# Interface edits in a nanobody against a Catenovulum Fis family regulator

The nanobody covers a helix face and the adjoining β-strand of a Fis family transcriptional regulator from Catenovulum, and reaches a second helical patch. All structures and binding outcomes are computational estimates, and none has been measured.

Target sequence: MNKKQIKKTEKQIIEQLTKVCHLALAQIEGFVWLTHKVNYDQLQSSLIVICVFDTQASASQAQLKQQQITLKDWIVEHLKTVNICLNKPDKQIKLDNEQACEKQHQGNWHARISQL

Starting nanobody: QVQLVESGGGLVQAGGSLRLSCAVSGRTLSNYDNGWFRQAPGKEREFVATINWNDGSTLYADSVKGRFTISRDTAKNMVFLQMNSLKIEDTALYYCAVLEPTKVNVGPIYGFRAYWGQGTQVTVSS

Computed backbone of the complex, before any changes:
Amino acid sequence: MNKKQIKKTEKQIIEQLTKVCHLALAQIEGFVWLTHKVNYDQLQSSLIVICVFDTQASASQAQLKQQQITLKDWIVEHLKTVNICLNKPDKQIKLDNEQACEKQHQGNWHARISQL
Amino acid sequence: QVQLVESGGGLVQAGGSLRLSCAVSGRTLSNYDNGWFRQAPGKEREFVATINWNDGSTLYADSVKGRFTISRDTAKNMVFLQMNSLKIEDTALYYCAVLEPTKVNVGPIYGFRAYWGQGTQVTVSS
Repeated sequence: MNKKQIKKTEKQIIEQLTKVCHLALAQIEGFVWLTHKVNYDQLQSSLIVICVFDTQASASQAQLKQQQITLKDWIVEHLKTVNICLNKPDKQIKLDNEQACEKQHQGNWHARISQL
Repeated sequence: QVQLVESGGGLVQAGGSLRLSCAVSGRTLSNYDNGWFRQAPGKEREFVATINWNDGSTLYADSVKGRFTISRDTAKNMVFLQMNSLKIEDTALYYCAVLEPTKVNVGPIYGFRAYWGQGTQVTVSS
């Protein structure tokens, strides 16, 4: 993709994932923030969304309530409105938590996310 | 340690206007978003609007865009929601929120630690 296309696509991703963040903040207990990473040479296969919970317990509770499915559906649906279709959503959408990052990476999210 | 007090709710006829206020006190915050969320009876809480405290940039839910305006008074630590052209569907408990970012060094970050007020009721009648 050229630089103009990359800037437009990044803006669209940010706008759509911000809407998903608002849904999650409103409805999913323990959800704190999300982020994404992407290689624009391989957009649909490389886009990863990381949804972060405050604790391991709240992340586990969200899985028991099947809220990871809800997050996946919101992300897939919103990205589809800007013509971004994830190749493998179950692998490209990840749940994580602050306690795990603290325990395993001493709170260094850059290090933790770079291993993805 | 962050305290949020909403006010300005009430009963209003459809097509009318209300202005909600939120006073933020407690711990000093340097960079955060303020938001309004709402919950109608029997429904999930939903996003309404946010404003970034530092640069004033705003975001609105599609259902309120063009009718609602979020603003801030940085000197008084207050955020406001001007609601015009109210519809029966706008009936809800409206919550003020502070969205405080974490200290992370990664790409774009959406959301953060949220602090919630107690809510103020808005009831729109026909």

Numbering is sequential along each chain, not by an antibody scheme. Initially, the binder's framework meets target helix residues His22, Ala26 and Gln27. Its CDR3 loop follows the target strand from Val32 to His36 and also touches the helices nearby. Each candidate carries edits to the parent, the best design so far.

## 1. p.Leu99Pro and p.Ile109Ser

With the CDR3 edits p.Leu99Pro and p.Ile109Ser, predicted binding is reduced. In the parent, Leu99 rests against target Leu25, while Ile109 grazes target Leu34 and Thr35. The candidate cannot be placed reliably on the target. Proline may distort the loop and serine removes hydrophobic bulk, but their effects are not separable. The parent is kept.

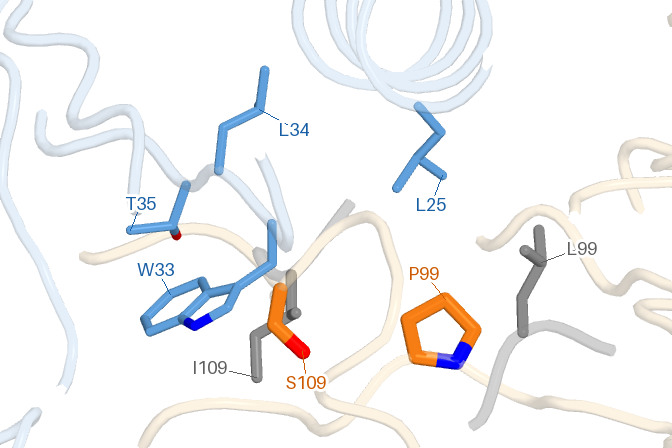
Edits p.Leu99Pro and p.Ile109Ser with target Leu25, Trp33, Leu34 and Thr35, showing old side chains in gray, new ones in orange and target residues in blue. Only one of the repeated predictions is pictured each time, with dashes for its possible hydrogen bonds; a bond that most other predictions lack is treated as absent in the text.

## 2. p.Ile109Val

The edit p.Ile109Val is predicted to improve binding. Where isoleucine only skims target Leu34 and Thr35, valine lies against target Trp33, although binder Pro108 loses contact with target Ile14. A shorter side chain that remains hydrophobic and β-branched may fit better beside the indole ring. This candidate becomes the parent.

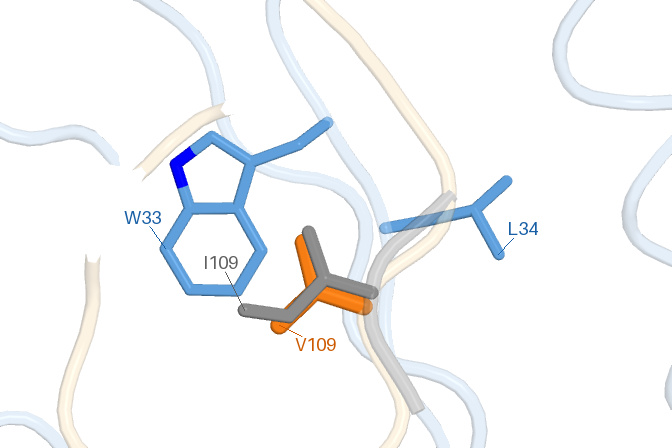
Edit p.Ile109Val with target Trp33 and Leu34.

## 3. p.Leu59Asp and p.Tyr110Arg

Combining p.Leu59Asp in CDR2 with p.Tyr110Arg in CDR3 has a strongly negative predicted effect. Binder Tyr110 spans the target's helix (Ile14, Leu17, Cys21) and strand (Leu34, Thr35, His36), hydrogen-bonding to His36 and, backbone to backbone, to Leu34. Arginine keeps only a glancing contact with Leu34. Binder Asp59 largely gives up leucine's packing against target His22, while binder Pro108 regains target Ile14. Charge probably suits these packing sites poorly, though either edit could be responsible. Neither is retained.

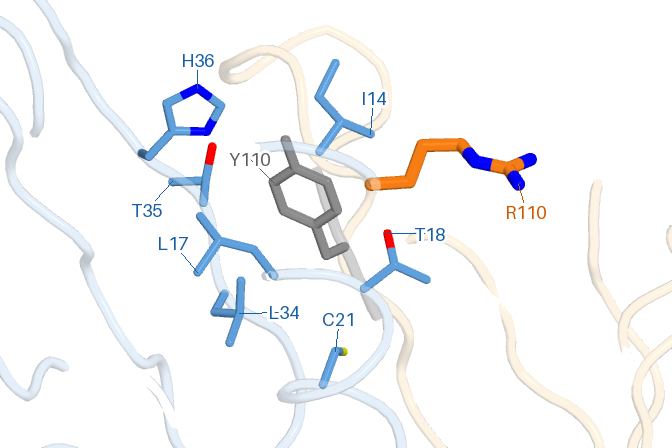
Edit p.Tyr110Arg with target Ile14, Leu17, Cys21, Leu34 and His36.

## 4. p.Tyr110His

Alone, p.Tyr110His comes out behind in the prediction. Histidine keeps target Leu17, Leu34 and the His36 hydrogen bond, but loses Ile14, Cys21, Thr35 and the backbone bond to Leu34. Other contacts shift: binder Leu99 gains target Leu25, for example, while binder Pro108 loses its bond to target Thr35. The smaller, more polar ring seems to bridge helix and strand incompletely. The parent stands.

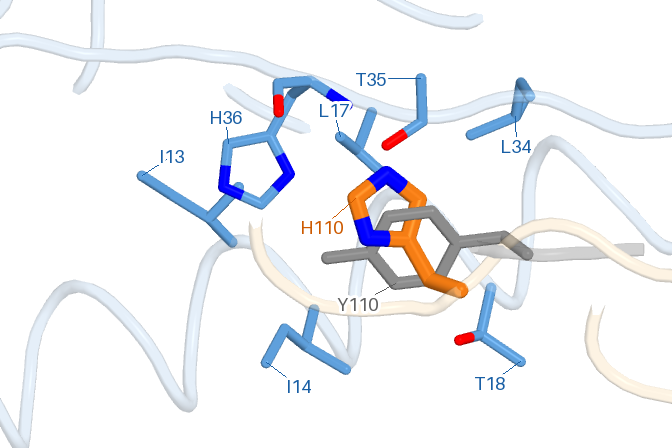
Edit p.Tyr110His with target Ile14, Leu17, Leu34, Thr35 and His36.

## 5. p.Tyr110Lys and p.Gly111Ile

Together, p.Tyr110Lys and p.Gly111Ile are predicted to be highly damaging. The parent's Gly111, next to the extensively packed tyrosine, lightly touches target Cys21, Val32 and Trp33. No dependable binding arrangement emerges for the candidate. Loss of the ring, crowding by isoleucine or both could explain this, and the pair is discarded.

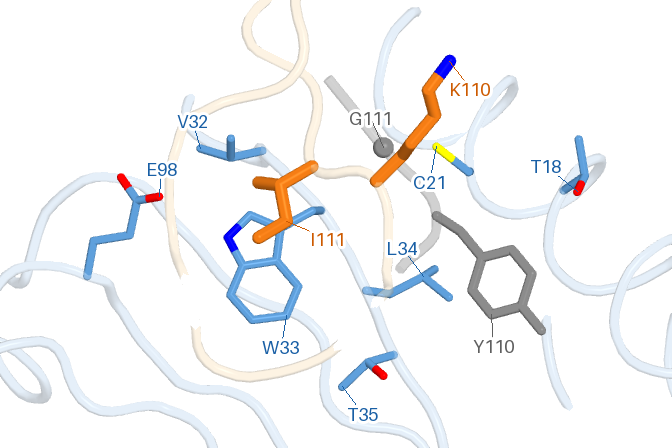
Edits p.Tyr110Lys and p.Gly111Ile, overlaid on the parent's pose, with target Cys21 and Val32 through Thr35.

## 6. p.Phe112Tyr and p.Ala114Val

With p.Phe112Tyr and p.Ala114Val in CDR3, predicted binding is greatly improved. Tyr112 preserves phenylalanine's main-chain hydrogen bond with target Val32 and adds packing against target Leu25. Val114 also brushes Leu25, whereas alanine has no persistent target contact. Better coverage of this leucine may underlie the gain, which cannot be assigned to either edit alone. Both pass into the new parent.

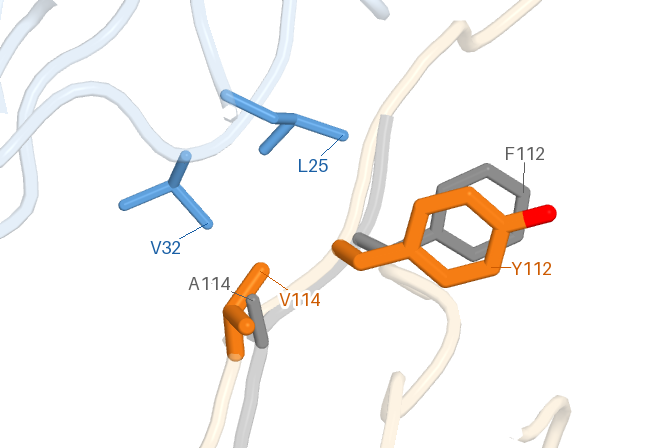
Edits p.Phe112Tyr and p.Ala114Val with target Leu25 and Val32.

## 7. p.Gly111Val

The edit p.Gly111Val is predicted to impair binding severely. Valine replaces glycine's light contacts with packing against target Cys21 and Leu25. However, binder Val106 no longer packs against target Trp33, nor binder Tyr110 against target His36. A side chain here may push the loop out of position or disfavor its backbone shape, outweighing the local gains. Glycine stays.

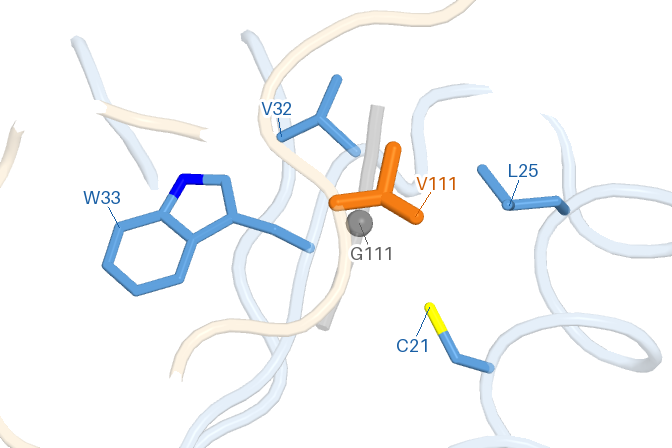
Edit p.Gly111Val with target Cys21, Leu25, Val32 and Trp33.

## 8. p.Arg113Met

The CDR3 edit p.Arg113Met falls far behind in the prediction. Arginine forms a salt bridge with target Glu98, whereas neutral methionine finds no lasting partner. Binder Tyr112 gains target Cys21 but loses its backbone bond to Val32, and binder Arg45 and Leu59 lose target Ala26 and His22, respectively. The charge pair plausibly anchors this end of the loop. The edit is dropped.

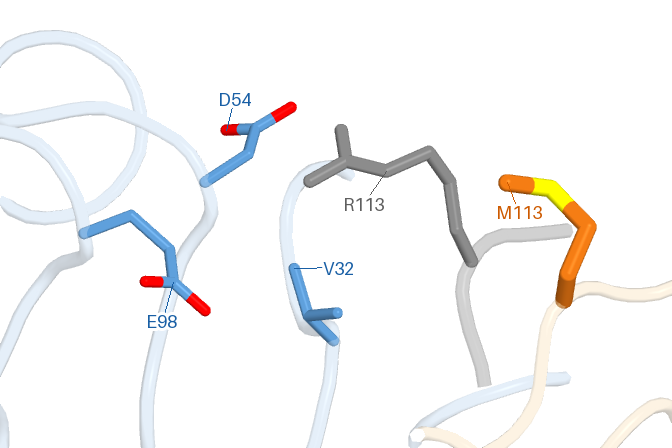
Edit p.Arg113Met with target Val32, Asp54 and Glu98.

## 9. p.Tyr110Val and p.Tyr112Arg

For p.Tyr110Val with p.Tyr112Arg, predicted binding is sharply reduced. The parent's tyrosines cover the target's helix–strand junction and Leu25, while the candidate's placement is too uncertain to assign contacts. Removing both rings probably sacrifices much of that packing, although the individual costs are unknown. The parent is retained.

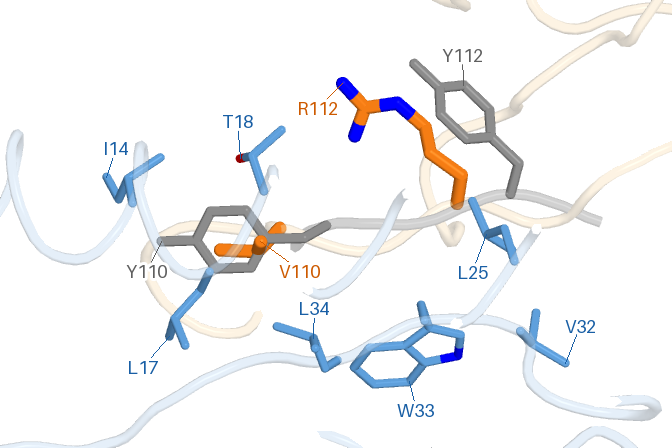
Edits p.Tyr110Val and p.Tyr112Arg with target Ile14, Leu17, Leu25, Val32 and Leu34.

## 10. p.Tyr110Leu and p.Gly111Ser

The predicted effect of p.Tyr110Leu plus p.Gly111Ser is strongly negative. No well-defined complex is obtained. Leucine is hydrophobic but lacks the reach and hydroxyl of the tyrosine beside target His36, and even serine may crowd glycine's place near target Cys21. Neither edit is carried forward.

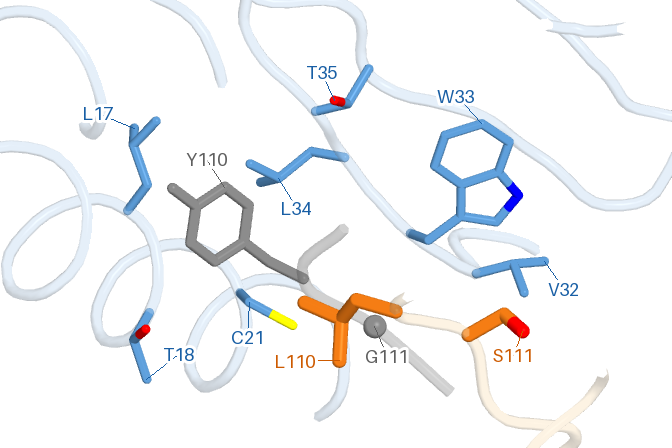
Edits p.Tyr110Leu and p.Gly111Ser, overlaid on the parent's pose, with target Leu17, Cys21 and Val32 through Thr35.

## 11. p.Asp55Gly

In CDR2, p.Asp55Gly is predicted to be advantageous. Neither aspartate nor glycine engages the target consistently, so the contacts do not explain the gain. The candidate becomes the parent.

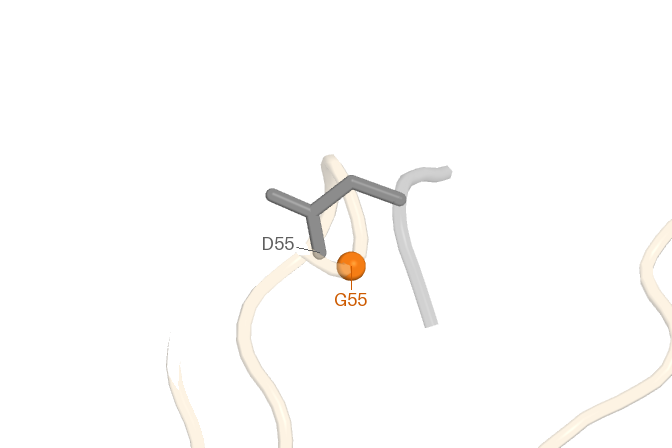
Edit p.Asp55Gly, with no target residue near enough to draw.

## 12. p.Thr50Tyr and p.Gly111Asn

Pairing p.Thr50Tyr in CDR2 with p.Gly111Asn is predicted to impair binding greatly. The parent's Thr50 just reaches target His22, and its Gly111 skims target Cys21, Val32 and Trp33. The candidate has no trustworthy bound position. Added bulk at either site might obstruct close approach, and the parent remains.

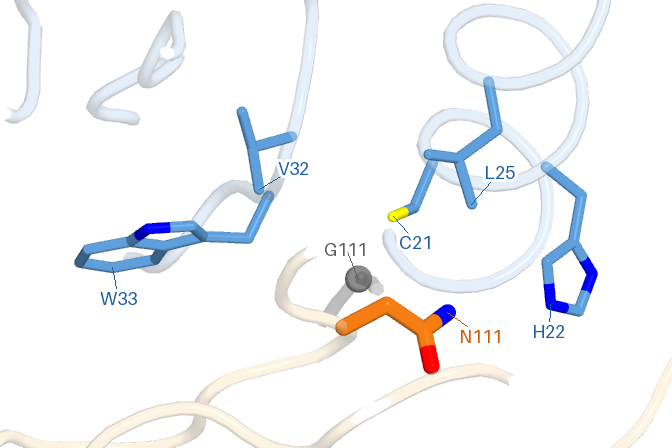
Edit p.Gly111Asn with target Cys21, His22, Leu25, Val32 and Trp33.

## 13. p.Tyr110Phe and p.Gly111Asp

The candidate with p.Tyr110Phe and p.Gly111Asp comes out far behind in the prediction. Its contacts cannot be established. Phenylalanine keeps the ring that lies between the target's helix and strand in the parent, whereas aspartate would bring bulk and charge near target Cys21 and Val32. Aspartate is the likelier cause, but phenylalanine is not tested alone. Both are discarded.

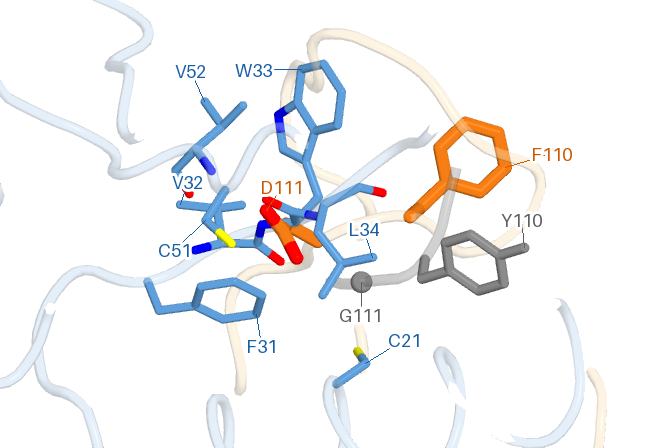
Edits p.Tyr110Phe and p.Gly111Asp, overlaid on the parent's pose, with target Cys21 and Phe31 through Leu34.

## 14. p.Gly111Pro

By itself, p.Gly111Pro is predicted to be severely damaging. Glycine's close approach to the target strand gives way to an uncertain placement of the nanobody. Proline adds bulk and restricts the backbone, so this result, like that for valine, suggests a need for glycine's small size or conformational freedom. The parent is kept.

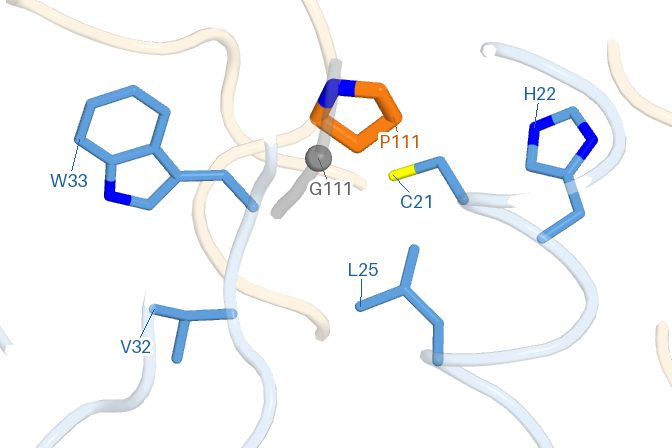
Edit p.Gly111Pro with target Cys21, His22, Leu25, Val32 and Trp33.

## 15. p.Val104Ala and p.Pro108Leu

With p.Val104Ala and p.Pro108Leu in CDR3, predicted binding is essentially unchanged. Alanine, like valine, contacts target Trp33 and Trp109. Leucine keeps the backbone bond to target Thr35 and trades packing against His36 for Ile14, while binder Val106 loses target Trp33 and His110. Gains and losses may offset each other, and the edits are not adopted.

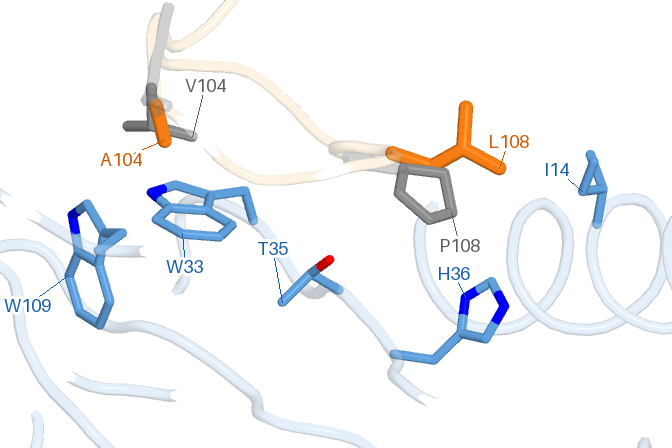
Edits p.Val104Ala and p.Pro108Leu with target Ile14, Trp33, Thr35, His36 and Trp109.

## Final design and the target's preferences

The best design is candidate 11, which carries p.Asp55Gly, p.Ile109Val, p.Phe112Tyr and p.Ala114Val. Its predicted binding is greatly improved over the start, and its interface is modelled with confidence.

Final nanobody: QVQLVESGGGLVQAGGSLRLSCAVSGRTLSNYDNGWFRQAPGKEREFVATINWNGGSTLYADSVKGRFTISRDTAKNMVFLQMNSLKIEDTALYYCAVLEPTKVNVGPVYGYRVYWGQGTQVTVSS

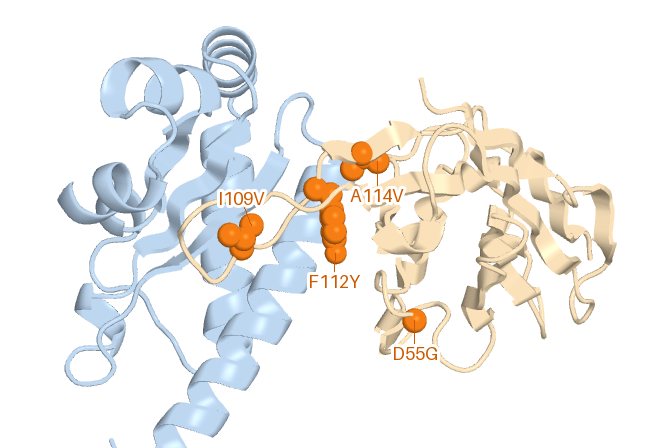
The final complex, with the target pale blue, the binder pale orange and side chains that differ from the start as orange spheres.

The predictions favor a CDR3 that hydrogen-bonds through its backbone to target Val32, Leu34 and Thr35 while covering the neighboring hydrophobic surface. Its preferred core has a compact Val109 against target Trp33, a large aromatic Tyr110 between helix and strand, Gly111 with no side chain, and a positive Arg113 facing target Glu98. Binder Tyr112 and Val114 are favored as a pair beside target Leu25, and binder Gly55 is favored without a steady contact.

Around this core, binder Thr102, Val104 and Val106 cover target Trp33, binder Asn105 hydrogen-bonds to target Asn108 through His110, and the framework rests on target His22, Ala26 and Gln27. Binder positions 104 and 108 accept the one nonpolar pair tried. The predictions argue against adding a side chain at binder position 111, replacing Tyr110 with a smaller or charged residue, or removing the charge of Arg113.